Side-chain changes in a nanobody designed against a Methanobrevibacter DUF4258 protein

The target is a DUF4258 domain-containing protein from the archaeon Methanobrevibacter, possibly a single domain of it. The site considered here spans strands, loops and a little helix, and mixes hydrophobic side chains with polar and charged ones. Nothing is measured in a laboratory: structures are predicted, and outcomes are judged from a computed score.

The target sequence is: MTYPNNYKKYSCGDVDVILQGLTKNRLIFTRHCFQRETLREINEKYIKDMIFNEDPLDINQDKGNNEFKLFYPSETHSNKELIIVIAIDKDENVIIQSVWEEKR

The starting binder, a nanobody, is: ELQLVESGGGLVQAGGSLTVSCAASGDILDIYAIGWSRQAPGKERELVAEITFTDSTYYADTVKGRFTISRDNAKNTLYLQMNSLKPEDTAMYYCAAETVDPGKYETHWGQGTQVTVSG

Predicted structure:
């Protein structure tokens, strides 16, 4: 149940462009993306606000298969970063796989 | 159209093992996550395990270390290996696929397969 091997491999630079042009119907949340921590402040609305209204501080390749780690300043704790792991599918949908906050 | 068919459920003694399977057919190219949920009588359906198209996995705390999700891409089949089964694992187990089809997010469900753990 993997995507066909013929779809594009994305770089971190490609992800930056994809995020800048992203529409709300192309941002998808997995059922497990909020299971990492019990922080009620981290919810779908918060993640949407960050993705659509802020630029990430950094974008790192995760595991190498169109999976990326996005870094944002935490809006709830000034000594933390918000971390969002995403995947990019063949249609350039952005799929939120995991979210959490951790100390800088 | 995406179809999901579960199999492999049955009666097993506590401490035993069982593998349930989910065969996916039809419009499978839009699946970005597929996994297992379960529902015991009188309870809400809960997510048990999920695997994404990038092979990232998730497990509910109640099954970590006992259950293993895997897939066979050649057969378009998802598996849940359940070890060290407890009576509390008794439930209907559903395969669920999360899809995006031109900007439309949907969850597709199979019919379920019953797992009963006796004591």
């Amino acid at each position: 149940m993997t995507y066909p091997n013929n779809y594009k491999k994305y770089s971190c630079g490609d992800v930056d462009v994809i995020l800048q042009g992203l529409t709300k119907n192309r941002l998808i949340f997995t059922r497990h993306c909020f299971q990492r921590e019990t922080l009620r402040e981290i919810n779908e609305k918060y993640i949407k606000d960050m993705i659509f209204n802020e630029d990430p501080l950094d974008i790192n390749q995760d595991k190498g298969n169109n999976e990326f780690k996005l870094f944002y300043p935490s809006e709830t704790h000034s000594n933390k970063e918000l971390i969002i792991v995403i995947a990019i599918d063949k249609d350039e949908n952005v799929i939120i796989q995991s979210v959490w906050e951790e100390k800088r | 159209e995406l179809q999901l068919v579960e199999s492999g459920g049955g009666l097993v003694q506590a401490g035993g093992s069982l593998t349930v399977s989910c065969a996916a057919s039809g419009d499978i190219l839009d699946i970005y996550a597929i996994g297992w949920s379960r529902q015991a009588p009188g309870k809400e359906r809960e997510l048990v395990a999920e695997i994404t198209f990038t092979d990232s996995t998730y497990y509910a705390d109640t099954v970590k270390g006992r259950f293993t999700i895997s897939r066979d891409n050649a057969k378009n089949t998802l598996y849940l290996q359940m070890n060290s089964l407890k009576p509390e694992d008794t439930a209907m187990y559903y395969c669920a696929a999360e899809t995006v089809d031109p900007g439309k997010y949907e969850t597709h469900w199979g019919q379920g397969t019953q797992v009963t753990v006796s004591g």

Residues are numbered sequentially along each chain, not by an antibody scheme. All changes are in the binder, whose binding loops are CDR1, CDR2 and CDR3. The starting design cannot be placed reliably on the target, so its contacts are unknown.

The first design makes the change Glu50→Gln in CDR2, replacing an acid with a neutral amide. Predicted binding is reduced. The placement remains uncertain, so no contact can explain the loss, and Glu50 stays.

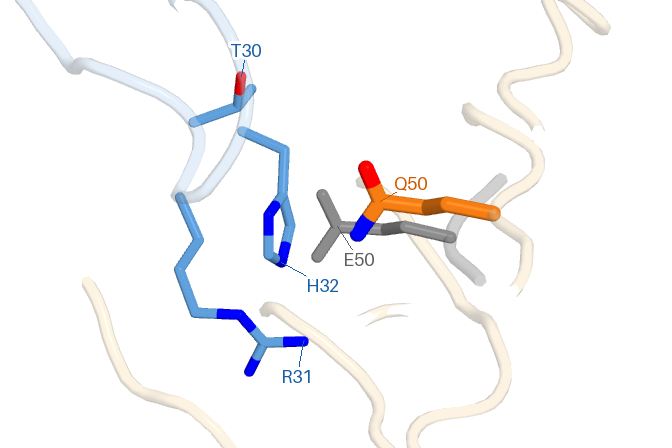
Glu50→Gln is shown with the old side chain in gray, the new one in orange, and target Thr30, Arg31 and His32 in blue. In every panel, a dashed line is a polar contact in that particular model; only those that persist from model to model count as bonds in the text.

The next design combines Tyr32→Arg in CDR1 with Thr54→Ala and Tyr58→Leu in CDR2. Predicted binding is essentially unchanged. With the binder still unsettled on the target, this says little about the individual positions, and none of the changes is kept.

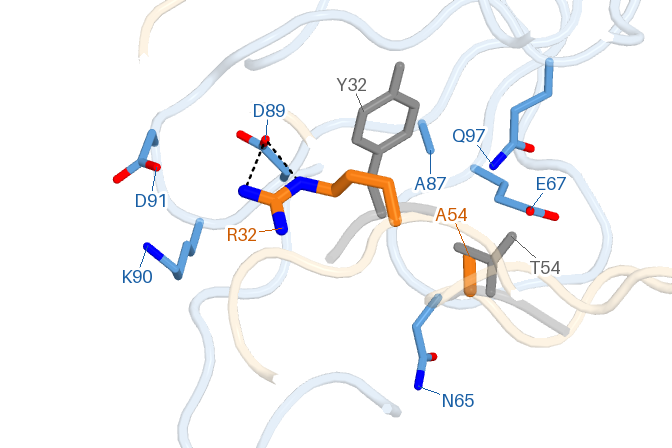
Tyr32→Arg and Thr54→Ala are shown with target residues including Glu67, Asp89 and Gln97.

Tyr58→Asp puts a short acid in place of a CDR2 aromatic ring. It comes out behind the starting design in the prediction and is dropped. There is no dependable structure from which to infer why.

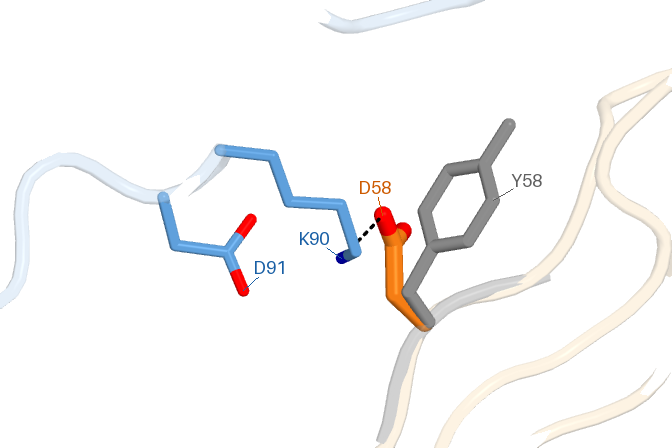
Tyr58→Asp appears with target Lys90 and Asp91, the old binder laid onto the new pose.

Phe53→Ser exchanges another CDR2 ring for a small polar group. Predicted binding is weaker, and the starting design stands. Lost hydrophobic surface could be responsible, although the complex is too uncertain to show it.

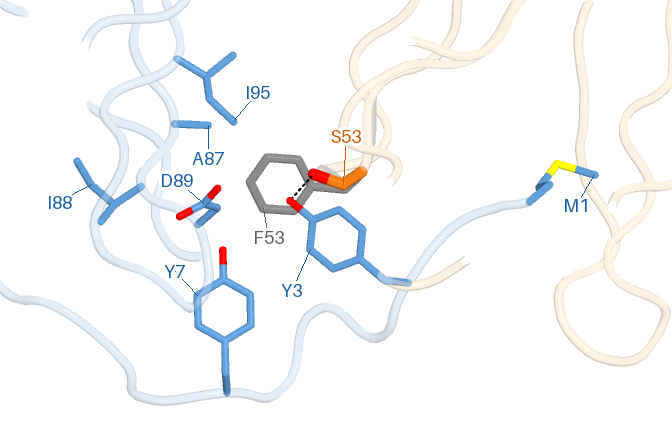
Phe53→Ser is shown with target residues including Tyr3, Tyr7 and Asp89.

In CDR3, Tyr105→Arg replaces a ring with a flexible, positively charged side chain. Predicted binding is improved, making this the best design so far. The binder now has a credible placement, with Arg105 resting against target Ile28, though that contact does not itself explain the gain.

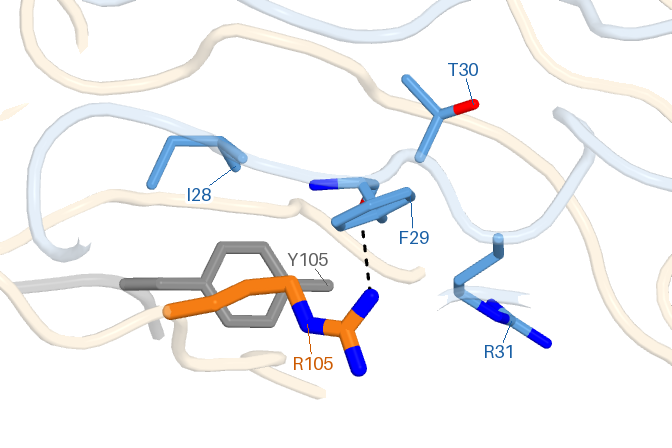
Tyr105→Arg is shown with target Ile28, Phe29, Thr30 and Arg31.

On this background, Ile28→Phe, Tyr58→Phe and Gly103→Pro are made together. The binder's Ile28, in CDR1, grazes target Met1, and its Gly103, in CDR3, grazes target Asn25. Its Tyr58 lies against target His32 and Gln35, hydrogen-bonding to the latter. The design comes out about level in the prediction and is not kept. Binder Phe28 meets target Thr2, Pro103 still grazes target Asn25, and Phe58 preserves the ring packing. Elsewhere, binder Tyr32 gains hydrogen bonds to target Asp89 and Asn93, while framework contacts with target Thr2 disappear. The Tyr58 hydroxyl seems dispensable, though gains and losses may cancel.

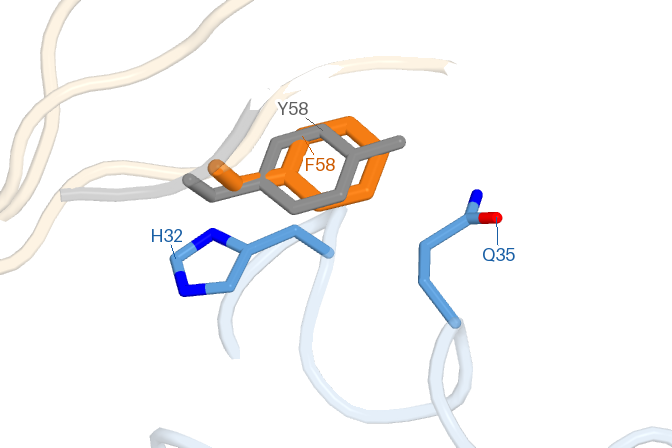
Tyr58→Phe is shown with target His32 and Gln35.

Another combination, Ile28→Thr, Tyr58→Asp and Arg105→Tyr, alters the residues that meet target Met1, the His32 and Gln35 pair, and Ile28, respectively. Predicted binding is far weaker, and the set is discarded. The binder no longer has a reliable placement. Asp58 and Tyr105 have each fared worse before, but the blame cannot be divided here.

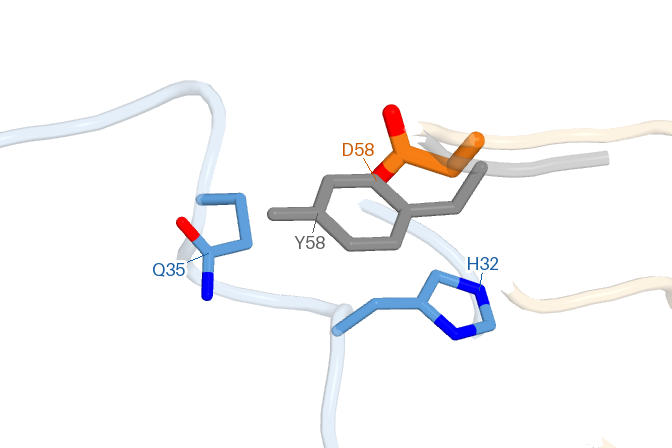
Tyr58→Asp appears with target His32 and Gln35, the variant laid onto the earlier design's pose.

Glu50→Gln is now tried on the Arg105 design, where the glutamate hydrogen-bonds to target His32. The change is expected to reduce affinity sharply, so Glu50 stays. The placement becomes uncertain. Since glutamine is nearly the same size, the negative charge probably matters beside target His32 and Arg31.

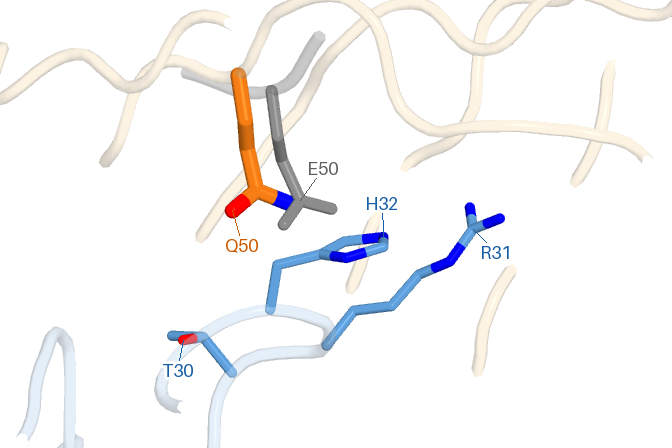
Glu50→Gln is shown with target Thr30, Arg31 and His32.

Thr54→Tyr changes a CDR2 residue that sits against target Glu67 and hydrogen-bonds to both it and target Gln97. The design is far inferior by the score and is set aside. No trustworthy complex emerges, perhaps because a large ring cannot fit where threonine makes close polar contacts.

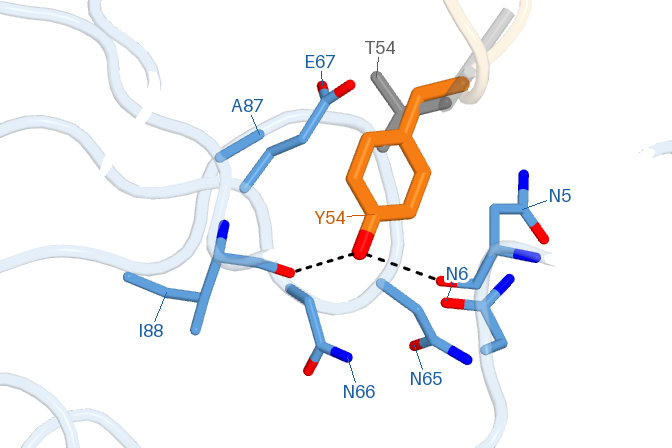
Thr54→Tyr is shown with target residues including Asn65, Glu67 and Ala87.

Nearby, Thr52→Ser removes a methyl group from a residue hydrogen-bonded to target Gln97. Predicted binding is greatly reduced, and the change is dropped. The binder loses its defined position even though serine retains a hydroxyl, which suggests that bulk or branching matters here.

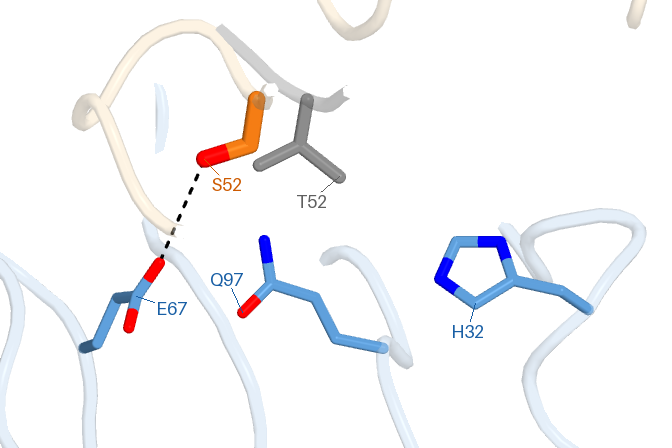
Thr52→Ser is shown with target His32, Glu67 and Gln97.

Asp30→Asn neutralizes a CDR1 residue in slight contact with target Lys90. It comes out ahead in the prediction and is carried forward with Arg105. Asn30 hydrogen-bonds to that lysine, binder Glu50 gains a salt bridge to target Arg31, and binder Thr52 settles against target Gln97, while framework Arg71 leaves target Thr2. Removing a negative charge near target Asp91 may help, as may the adjustments elsewhere.

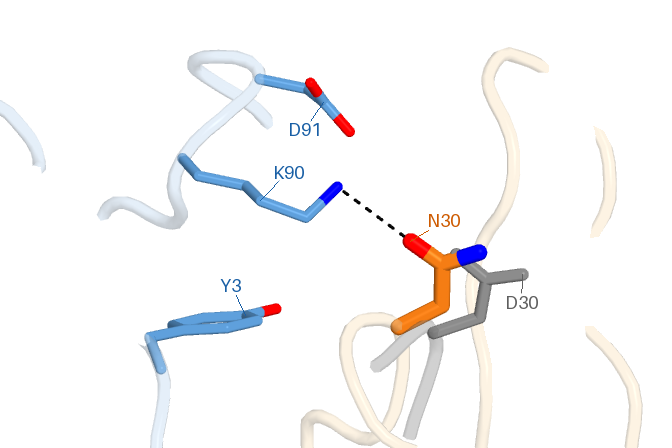
Asp30→Asn is shown with target Tyr3, Lys90 and Asp91.

Thr52→Ile places a hydrocarbon side chain where threonine both touches and hydrogen-bonds to target Gln97. Predicted binding is stronger, and this becomes the best design so far. Ile52 keeps the packing without the hydrogen bond, and binder Thr54 also loses its bond to that glutamine. Taken with the serine result, this suggests that position 52 needs branched bulk more than a hydroxyl.

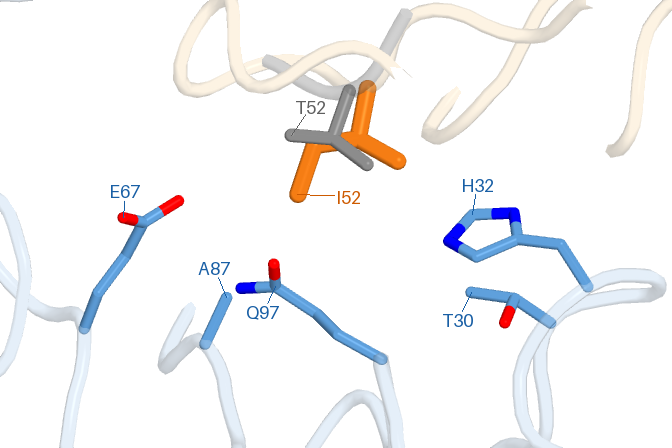
Thr52→Ile is shown with target residues including His32, Glu67 and Gln97.

Leu29→Ser and Asn30→Ser in CDR1 are then combined with Tyr58→Asn. Beforehand, Leu29 brushes target Thr2 and Tyr3, Asn30 now only brushes target Tyr3 and Lys90, and Tyr58 rests on target His32. The design falls far behind in the prediction and is discarded. Its placement is unreliable, plausibly because the leucine or the ring is gone, but no change is isolated.

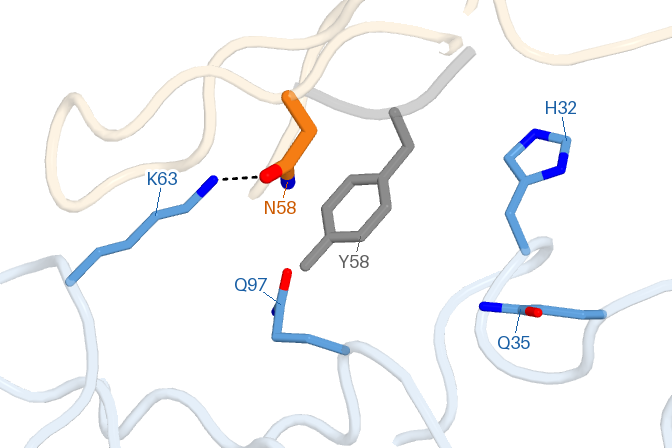
Tyr58→Asn is shown with target His32, Gln35, Lys63 and Gln97.

Ile31→Met gives a longer, unbranched side chain to a CDR1 position that lightly touches target Tyr3. Predicted binding is much weaker, so the change is not adopted. Met31 finds no consistent partner, and framework Arg71 and Asn73 lose their packing against target Met1. In this background, the change may disturb how the loop and neighbouring framework sit.

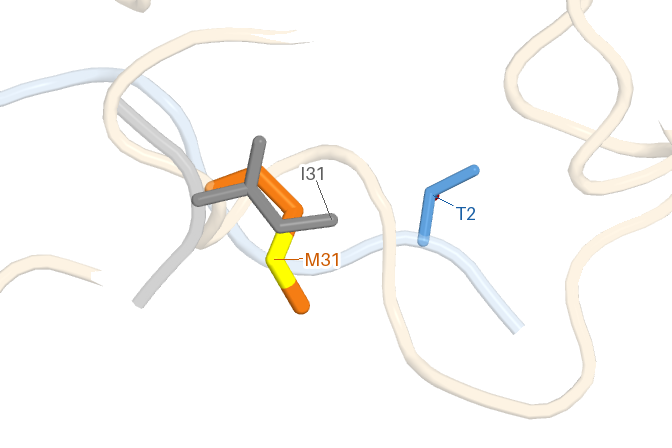
Ile31→Met is shown with target Thr2.

Asn30→Pro constrains the backbone at the residue that skims target Tyr3 and Lys90. Predicted binding is about the same, and Asn30 is retained. Pro30 makes no lasting contact, and framework Arg71 leaves target Met1. Direct contact from position 30 therefore seems to contribute little at this stage.

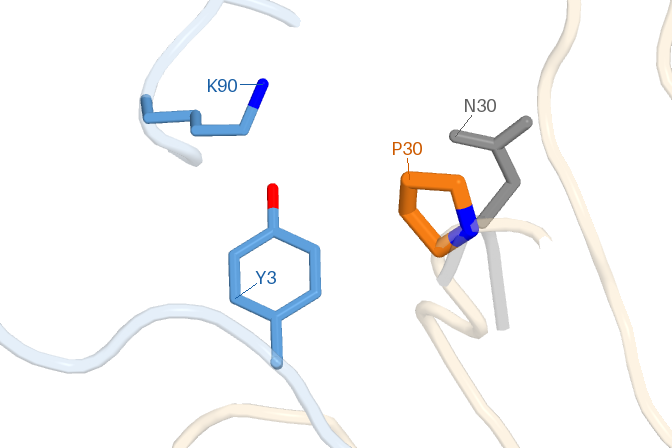
Asn30→Pro is shown with target Tyr3 and Lys90.

The next design combines Asp55→Gly, Tyr58→Asp and Arg105→Tyr. In CDR2, Asp55 has no stable target partner and Tyr58 lies on target His32, while in CDR3 Arg105 hydrogen-bonds to the backbone of target Phe29. The set is expected to reduce affinity greatly and is not kept. Gly55 likewise has no partner, and Asp58 only grazes target Lys63. Tyr105 packs against target Ile28, Thr30 and Arg31 and bonds to that arginine's backbone. However, binder Tyr32 leaves target Ile28, and target Arg31 loses its packing with binder Leu47 and its salt bridge with binder Glu50. Asp58 is a plausible cause, given its earlier showing alone.

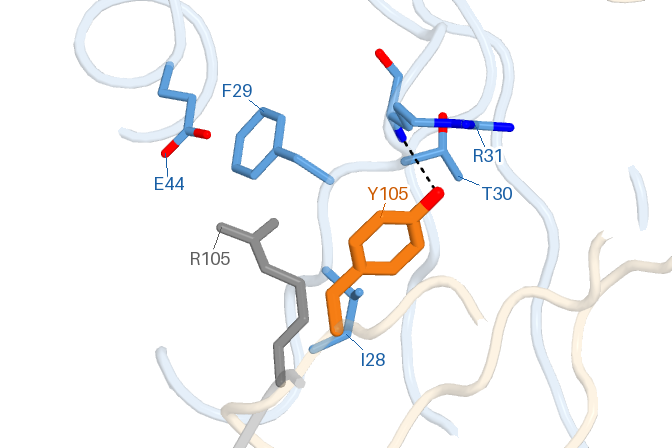
Arg105→Tyr is shown with target residues including Ile28, Thr30 and Arg31.

Ile31→Met, Arg105→Tyr and Thr107→Val are also made together. Ile31 grazes target Tyr3, Arg105 bonds to the backbone of target Phe29, and Thr107, in CDR3, has no persistent contact. This design is superior by the score, and all three changes are kept. The binder shifts on the target. Tyr105 again lies against target Ile28, Thr30 and Arg31 with its backbone hydrogen bond, while Met31 grazes target Tyr3 and Val107 grazes target Arg31. Binder Tyr32 trades target Ile28 for packing against target Ala87 and a hydrogen bond to target Gln97. Target Arg31 gains a bond to the backbone of framework Arg45 but parts from binder Ser37 and Leu47. Since Met31 and Tyr105 have both fared poorly before, their value probably depends on the new arrangement. Valine is never tried alone, so it cannot be given the credit.

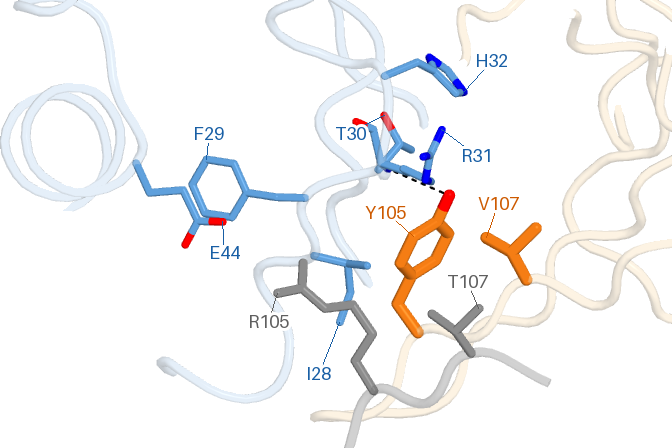
Arg105→Tyr and Thr107→Val are shown with target residues including Ile28, Thr30, Arg31 and His32.

This last design is the best overall, with a confidently modelled interface and far stronger predicted binding than the start. It carries Asp30→Asn, Ile31→Met, Thr52→Ile and Thr107→Val, with position 105 back at its original tyrosine.

Its sequence is: ELQLVESGGGLVQAGGSLTVSCAASGDILNMYAIGWSRQAPGKERELVAEIIFTDSTYYADTVKGRFTISRDNAKNTLYLQMNSLKPEDTAMYYCAAETVDPGKYEVHWGQGTQVTVSG

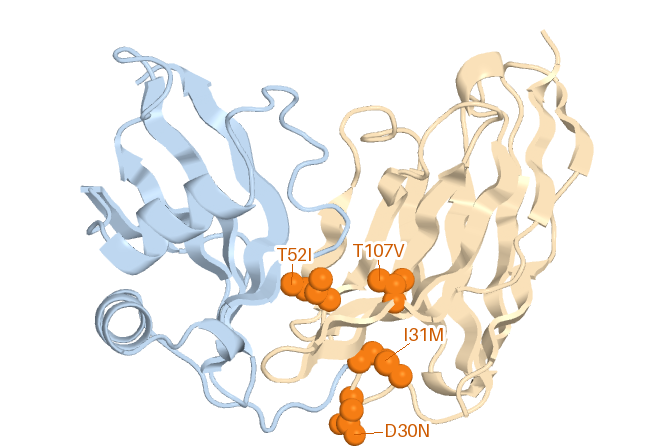
The final complex is shown with the target in pale blue, the binder in pale orange, and side chains that differ from the start as orange spheres.

Against this target, the predictions favor a closely fitted CDR2. They prefer an acid at binder position 50 to bond with target His32, a branched hydrophobic residue at 52 and a small hydroxyl-bearing one at 54 against target Glu67, and aromatic rings at 53, beside target Tyr7 and Asp89, and at 58. In the final model, binder Tyr32 and Val100 together cover target Ile28, Ala87 and Ile95, binder Glu98 also bonds to target His32, and framework Leu47 and Trp109 rest on target His32 and Arg31, although none of these binder residues is tested alone. A neutral residue is favored at position 30, whereas the choice of isoleucine or methionine at 31, and of arginine or tyrosine at 105, appears to depend on the rest of the design, with methionine and tyrosine doing best alongside Val107. The predictions argue against neutralizing position 50, shrinking 52 or 53, putting a large ring at 54, or replacing the ring at 58 with a short polar side chain.